# Nanobody mutations against a phage head-tail connector protein

The target was a phage head-tail connector protein from Bacillota.

Target sequence: MLSLDTVKEFLRIDHNEEDGYLSVLLLLAKELCENYLRISPLDDEKECIRQAQLLVISHFYERRDGTPVPSAVYRLLDAYRNEVF

Starting nanobody, numbered sequentially along the chain: QVKLEESGGGLVQAGGSLRLSCAASGRTSSLNMMGWFRQTPGKERELVAAILIRRGKLHYADSVKGRFTISRDNAKSTVYLQMNSLKPEDTAVYYCAAISLELNATYWGPGTQVTVSS

This is the structural model for those sequences.
Amino acid sequence: MLSLDTVKEFLRIDHNEEDGYLSVLLLLAKELCENYLRISPLDDEKECIRQAQLLVISHFYERRDGTPVPSAVYRLLDAYRNEVF
Amino acid sequence: QVKLEESGGGLVQAGGSLRLSCAASGRTSSLNMMGWFRQTPGKERELVAAILIRRGKLHYADSVKGRFTISRDNAKSTVYLQMNSLKPEDTAVYYCAAISLELNATYWGPGTQVTVSS
């Protein structure tokens, strides 16, 4: 399971004021990856899955307006799909 | 495009209750999350409660568990926050928020003031 501490380290956050928001973003990142891969639960121990989730969280945390999720997210998820198949 | 409008804020005595409403309009079928944040001056917005719409999952801040209940009208893109046993520390501007993964956007309402006096 991707931890809140790992998310905060990735984003360089050193306070607890947004822990609730980050927790929601973590759940949404998990949802995005599960829907794209058509699996539940995620293989959270795979590095490509962990990195994909971190990039989604960063995208929404640092975003004010809509822009595409970085293509690296889908490349990581595709790499996982190809490895398992 | 999603627009959010809050209502139901106001002044209440400690121990009292309020119910906040948030109506969403526009591309509401794209929403993955609706919820409530609150903010006091000089601090970041903190999550109060959220509904993850696709999975039906609820999330609450520890500080409001057992006192606040988030719910959603099953026919509409409207969410409610029932706030019971209110404390002075619940005083804040409450913002409705929505997230669409499809639209790659977070939407915010204009905010509604909740003031809890002792």
């Amino acid at each position: 399971m991707l931890s809140l501490d790992t998310v905060k380290e990735f984003l360089r956050i050193d306070h607890n004021e947004e822990d609730g928001y980050l927790s929601v973003l973590l759940l949404l990142a998990k949802e995005l990856c599960e829907n794209y891969l058509r699996i539940s639960p995620l293989d959270d121990e795979k590095e490509c899955i962990r990195q994909a989730q971190l990039l989604v969280i960063s995208h929404f945390y640092e975003r004010r307006d809509g822009t595409p999720v970085p293509s690296a997210v889908y490349r990581l998820l595709d790499a996982y799909r190809n490895e398992v198949f | 495009q999603v627009k959010l409008e809050e209502s139901g804020g106001g002044l209440v005595q400690a121990g009292g209750s309020l119910r906040l409403s948030c109506a969403a309009s526009g591309r509401t079928s794209s929403l993955n999350m609706m919820g409530w944040f609150r903010q006091t001056p000089g601090k970041e917005r903190e999550l109060v409660a959220a509904i993850l719409i696709r999975r039906g999952k609820l999330h609450y801040a520890d500080s409001v568990k057992g006192r606040f209940t988030i719910s959603r009208d099953n026919a509409k893109s409207t969410v409610y926050l029932q706030m019971n046993s209110l404390k002075p520390e619940d005083t804040a501007v409450y913002y409705c928020a929505a997230i669409s993964l499809e639209l790659n956007a977070t939407y915010w309402g204009p905010g509604t003031q909740v003031t809890v006096s002792s």

All structures and binding effects described here were predicted by computation, not measured in a laboratory.

## Trial 1: M33L

The nanobody's M33, in CDR1, rested against the target's V24 and L28. With leucine there, the design ranked lower than the starting nanobody. Leucine reached the same residues, but the framework's E44 lost hold of target E17, while CDR3's N104 gained a hydrogen bond to the backbone of target V69. The branched side chain may have seated the nanobody differently than flexible methionine did.

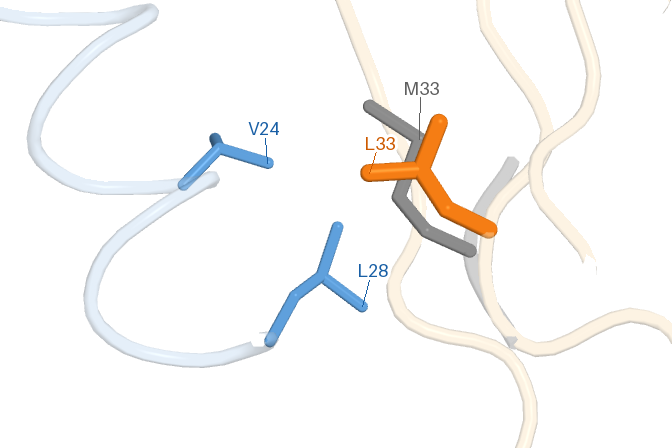
M33L beside target V24 and L28, with the old side chain gray, the new one orange and target residues blue. These views use one predicted model apiece and draw its polar contacts as dashes; the description keeps to bonds found in a majority of the models.

## Trial 2: L52Y

In CDR2, L52 lay against two target leucines, L27 and L28. Tyrosine ranked far worse, and the complex could no longer be modelled reliably. Its ring was probably too large for that spot on the helix.

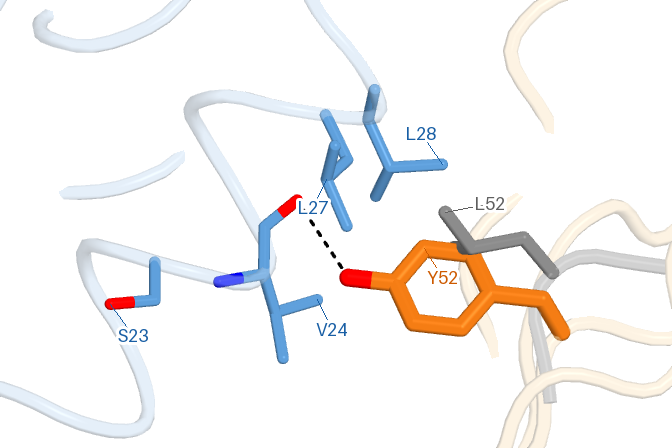
L52Y with target S23, V24, L27 and L28.

## Trial 3: L103A

CDR3's L103 only grazed target G66. Trimming it to alanine was expected to hurt. Alanine made no consistent contact, and the nanobody's E44 and R54 let go of target E17 and E31, respectively, although N104 now touched target V69. Leucine may have mattered more for the loop's shape than for direct contact.

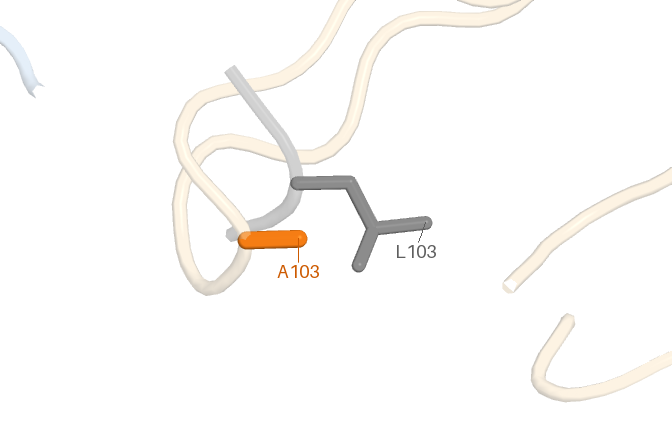
L103A, with no target residue near enough to be drawn.

## Trial 4: N32L

N32, in CDR1, hydrogen-bonded to target E31. The leucine variant ranked far lower and had no dependable binding arrangement. Leucine is close to asparagine in size but its side chain cannot donate a hydrogen bond, so it likely left the carboxylate facing a nonpolar group.

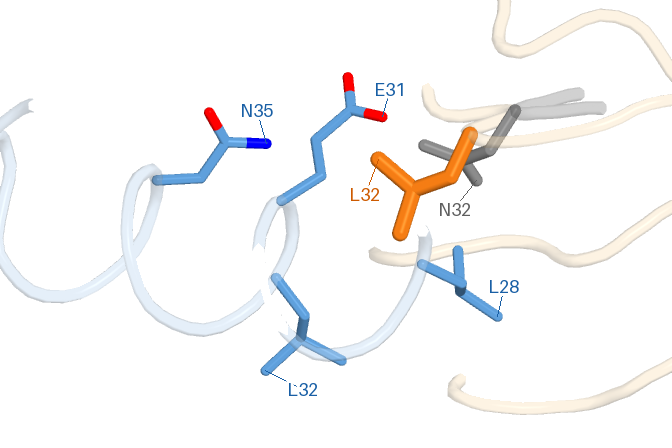
N32L with target L28, E31, L32 and N35.

## Trial 5: A105P

A105, in CDR3, brushed target F60 and G66. With proline, the modelled interface deteriorated. The ring sat against G66, but the nanobody's M33 parted from target V24, and its E44 from target E17. Proline's restricted backbone may have bent the loop enough to disturb these distant contacts.

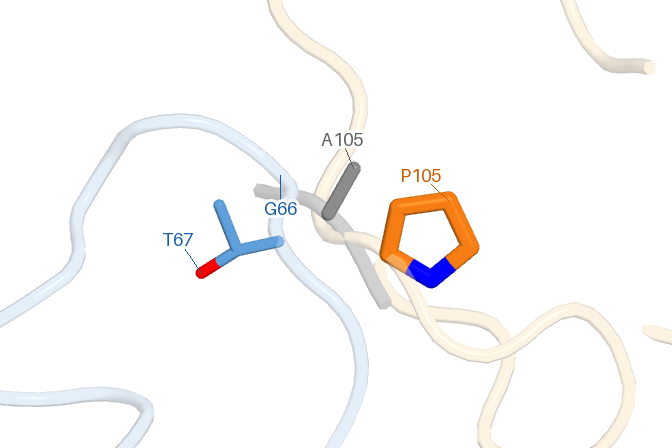
A105P with target G66 and T67.

## Trial 6: L103I

The nanobody's L103, with its faint contact to target G66, was next changed to isoleucine. This ranked far worse, and the nanobody could not be placed with confidence. The contacts did not explain so large an effect, though branching next to the backbone may have altered the conformation of CDR3.

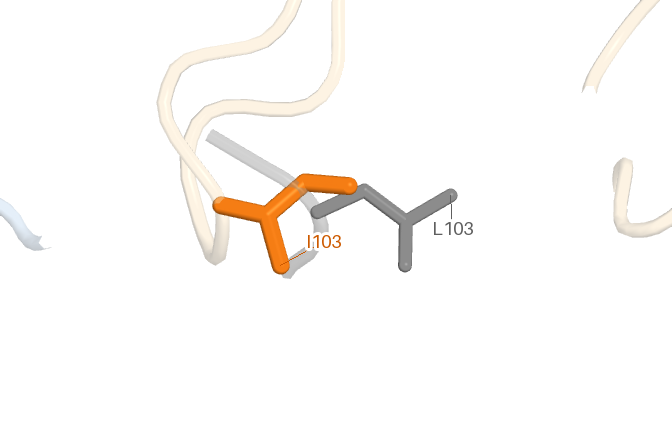
L103I laid onto the earlier design's pose, with no target residue near enough to be drawn.

## Trial 7: A105S

Serine replaced the nanobody's A105, which had lightly touched target F60 and G66. The modelled interface improved, and this design became the running best. Serine lay against target D65 and hydrogen-bonded to the backbone of G66, although neighbouring N104 lost contact with target P68. A small hydroxyl apparently suited the exposed backbone of this target loop.

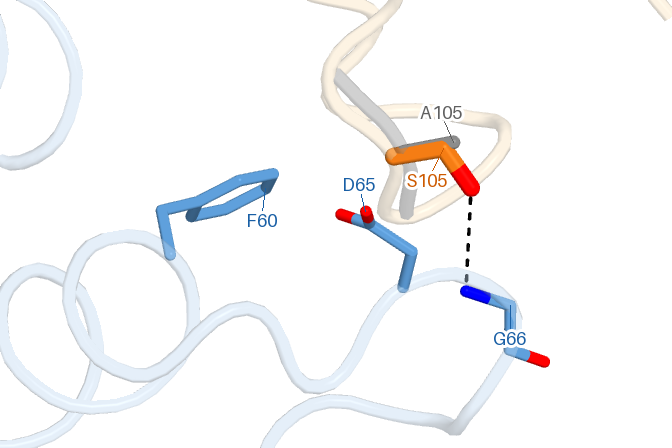
A105S with target F60, D65 and G66.

## Trial 8: T106D

In the running best, CDR3's T106 used its backbone to hydrogen-bond to target D65. Aspartate was predicted to bind much more weakly. It only skimmed target F60 and R63 through G66, and the bond to D65 disappeared. So did S105's contact with D65 and N104's backbone bond to G66. Repulsion from D65 may have loosened this stretch of CDR3, despite the nearby target arginines.

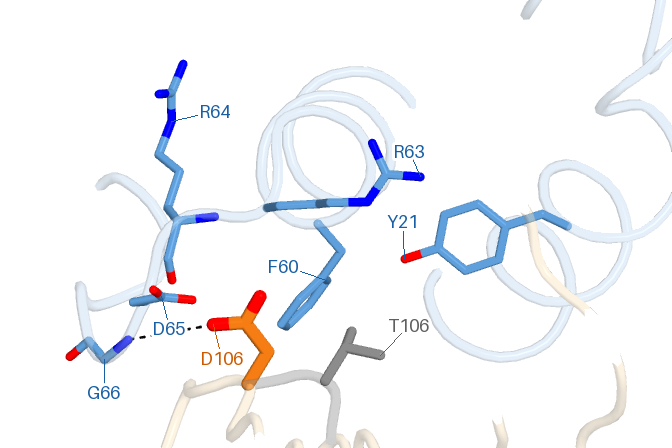
T106D with target Y21, F60 and R63 through G66.

## Trial 9: R55Y

R55, in CDR2, formed a salt bridge with target E34. Tyrosine ranked about level with the running best, so arginine stayed. The ring leaned on target E31 instead. Either that contact made up for the salt bridge, or the bridge had contributed little.

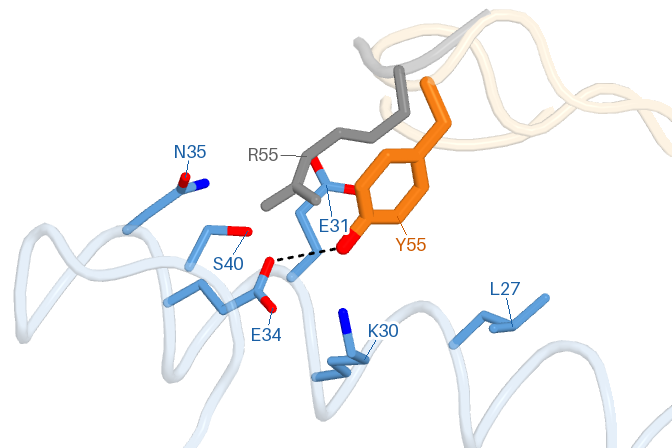
R55Y with target L27, K30, E31 and E34.

## Trial 10: S105N

The nanobody's S105, which touched target D65 and bonded to the G66 backbone, was changed to asparagine. The variant ranked worse. Asparagine made only glancing contact with target F60 and D65, the bond to G66 was gone, and neighbouring T106 lost its bond to D65. Polarity alone was evidently not enough, and the larger amide probably could not fit as serine had.

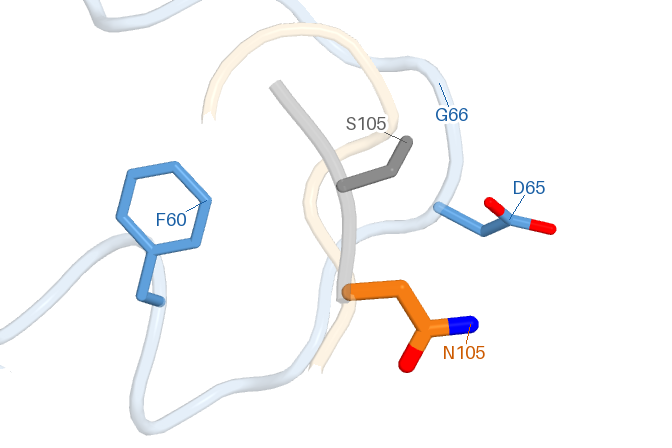
S105N with target F60, D65 and G66.

## Trial 11: L101I

CDR3's L101 nestled against target L32 and F60. Its isomer isoleucine was expected to hurt badly. It touched target L28 and L32 but missed F60. The nanobody's M33 and L52 both lost target L28, and N32 lost its bond to target E31, while new contacts with target V24, P68 and V69 did not compensate. Moving the branch point seems to have shifted the whole hydrophobic cluster.

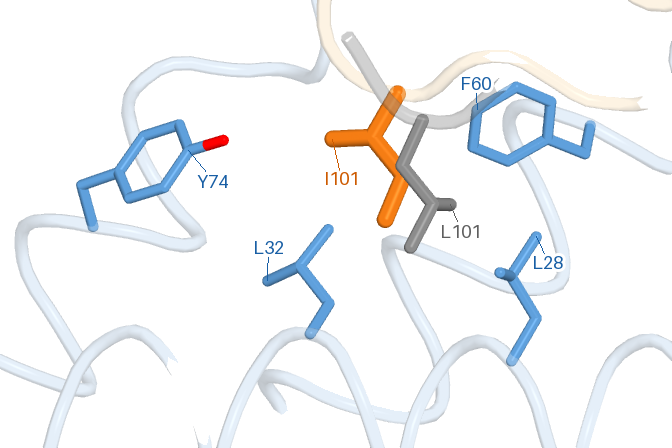
L101I with target L28, L32, F60 and Y74.

## Trial 12: R55L

The nanobody's R55, still paired with target E34, was this time replaced by leucine. The design ranked higher and became the running best, carrying A105S and R55L. Leucine gave up the salt bridge and only brushed target L27 and E31, so contacts did not readily explain the gain. Together with the tyrosine result, it suggested that the charge was dispensable.

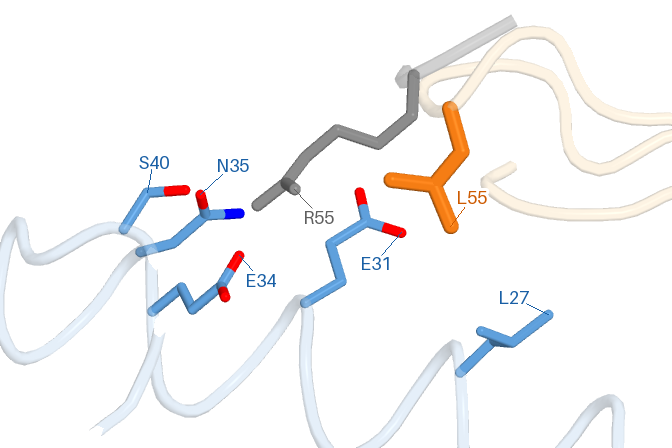
R55L with target L27, E31 and E34.

## Trial 13: I99Y

I99, in CDR3, sat against target L28 and F60. With tyrosine the design ranked far below the running best, and no trustworthy complex emerged. The space between those hydrophobic side chains probably had no room for a ring, nor a partner for its hydroxyl.

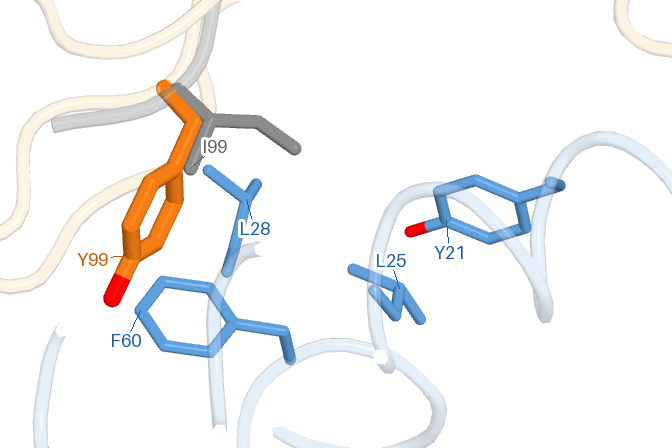
I99Y laid onto the earlier design's pose, with target Y21, L25, L28 and F60.

## Trial 14: L52V

Valine took the place of the nanobody's L52, which had covered target L27 and L28. Predicted binding weakened. Valine scarcely reached those leucines or E31. The nanobody's R54 gained a salt bridge to target E31, but its L47 lost target V24 and its E44 lost the bond to target E17. Being one carbon shorter likely left the patch underfilled.

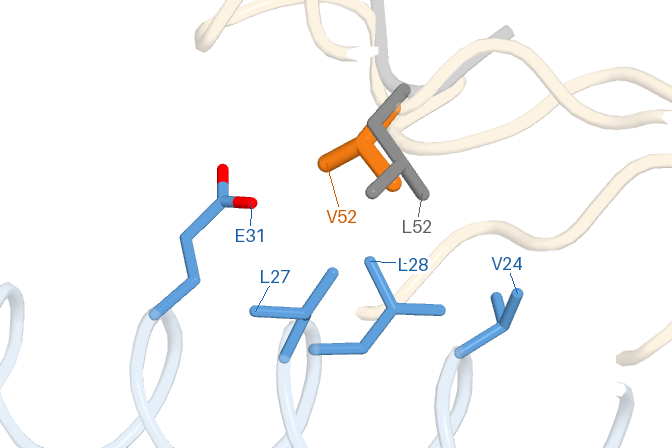
L52V with target V24, L27, L28 and E31.

## Trial 15: M33Y

The nanobody's M33, over target V24 and L28, was changed to tyrosine. The variant ranked much worse, and its position on the target was uncertain. A rigid ring probably crowded the helix. Since leucine had also ranked lower, methionine's slim, flexible shape seemed to matter here.

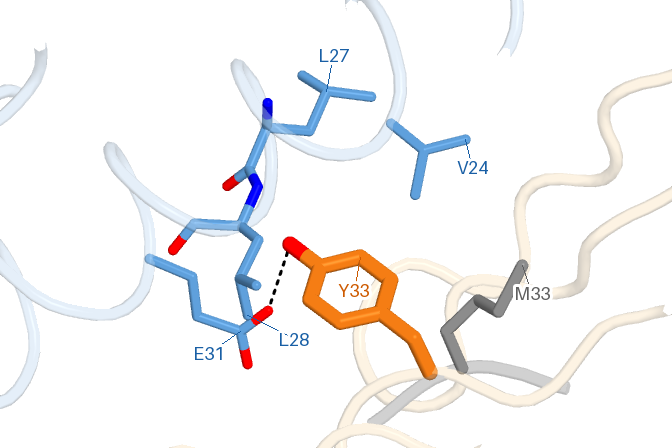
M33Y with target V24, L27, L28 and E31.

## Trial 16: N104S

In the running best, CDR3's N104 hydrogen-bonded through its backbone to the target's H59 and to the backbone of target G66. Serine was predicted to bind more tightly, and N104S joined A105S and R55L in the running best. It kept the bond to H59, lost the one to G66 and settled against target P68. The smaller side chain may have fitted more comfortably against this loop.

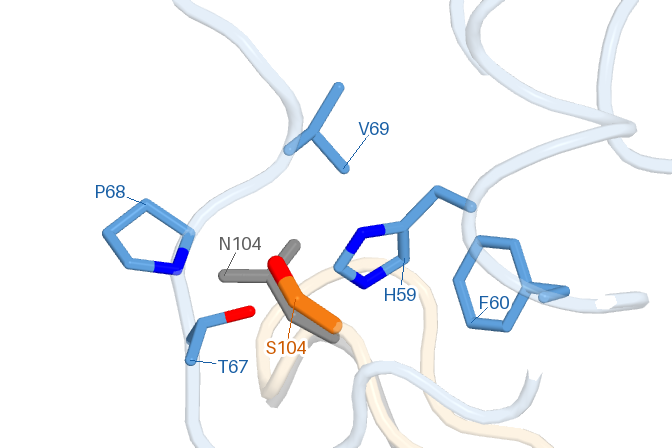
N104S with target H59, F60, T67, P68 and V69.

## Trial 17: L52R

Arginine was tried in place of the nanobody's L52, the partner of target L27 and L28. The modelled interface deteriorated sharply. Arginine formed a salt bridge with target E31 but abandoned both leucines, and the framework's L47 lost target V24. As with tyrosine and valine, the likely cost was losing a well-fitted nonpolar contact, which the charge pair did not repay.

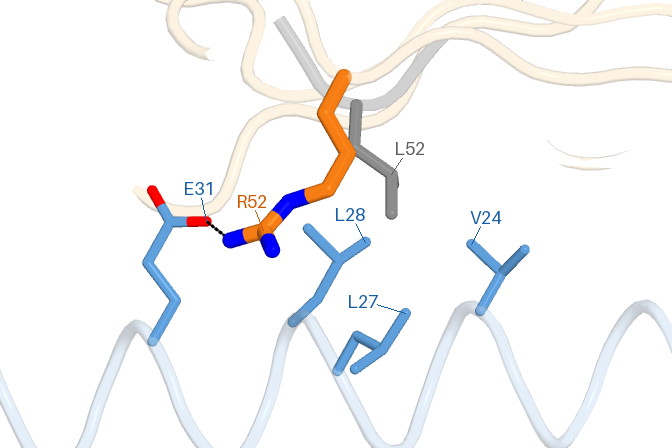
L52R with target V24, L27, L28 and E31.

## Trial 18: T106I

The nanobody's T106, whose backbone bonded to target D65, was changed to isoleucine. The design ranked lower. Isoleucine found target Y21 and R63, but the bond to D65 was lost, as it had been with aspartate. Threonine probably helped hold the backbone in position for that bond.

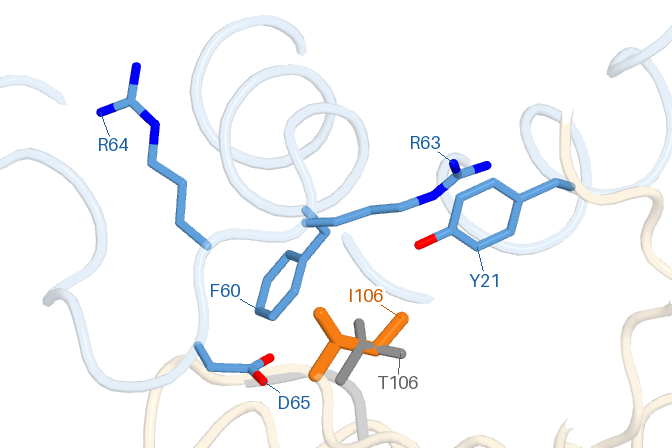
T106I with target Y21, F60, R63, R64 and D65.

## The final design

The best design overall carried R55L, N104S and A105S. It ranked far higher than the starting nanobody, and its interface was predicted with confidence.

Final sequence: QVKLEESGGGLVQAGGSLRLSCAASGRTSSLNMMGWFRQTPGKERELVAAILIRLGKLHYADSVKGRFTISRDNAKSTVYLQMNSLKPEDTAVYYCAAISLELSSTYWGPGTQVTVSS

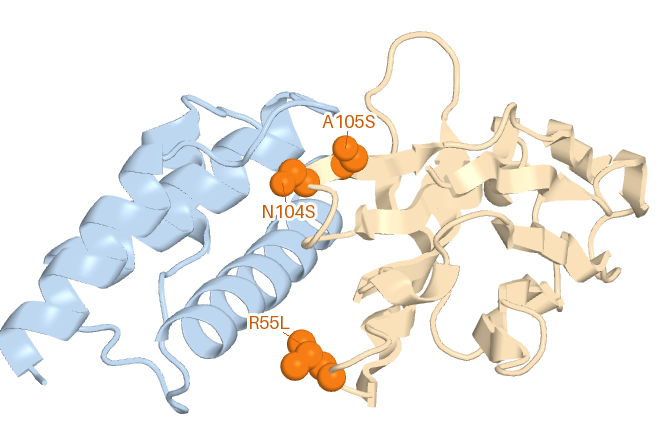
The final complex, with the target pale blue, the nanobody pale orange and the side chains that differ from the start as orange spheres.

## What this target wants from a binder

The predictions favored closely fitted nonpolar side chains over the target's helical patch of V24, L27, L28, L32 and F60. The nanobody's M33, L52, I99 and L101 covered it, and every replacement tried there ranked worse, especially tyrosine, arginine and the swap of L101 for isoleucine. Beside this patch, target E31 appeared to need a hydrogen-bond donor such as the nanobody's N32. The framework's F37 and L47 extended the interface over target G20, Y21 and V24, though neither was varied.

Against the target loop from D65 to P68, the models preferred small hydroxyl-bearing residues in CDR3: S104, S105 and T106. Asparagine at 104 or 105, proline at 105, and aspartate or isoleucine at 106 all did less well. The nanobody's L103 was best left alone, even though it made little contact.

Salt bridges were a poor guide to predicted binding. Leucine at nanobody position 55 ranked above an arginine paired with target E34, and a new bridge to target E31 did not make up for lost hydrophobic contact at position 52.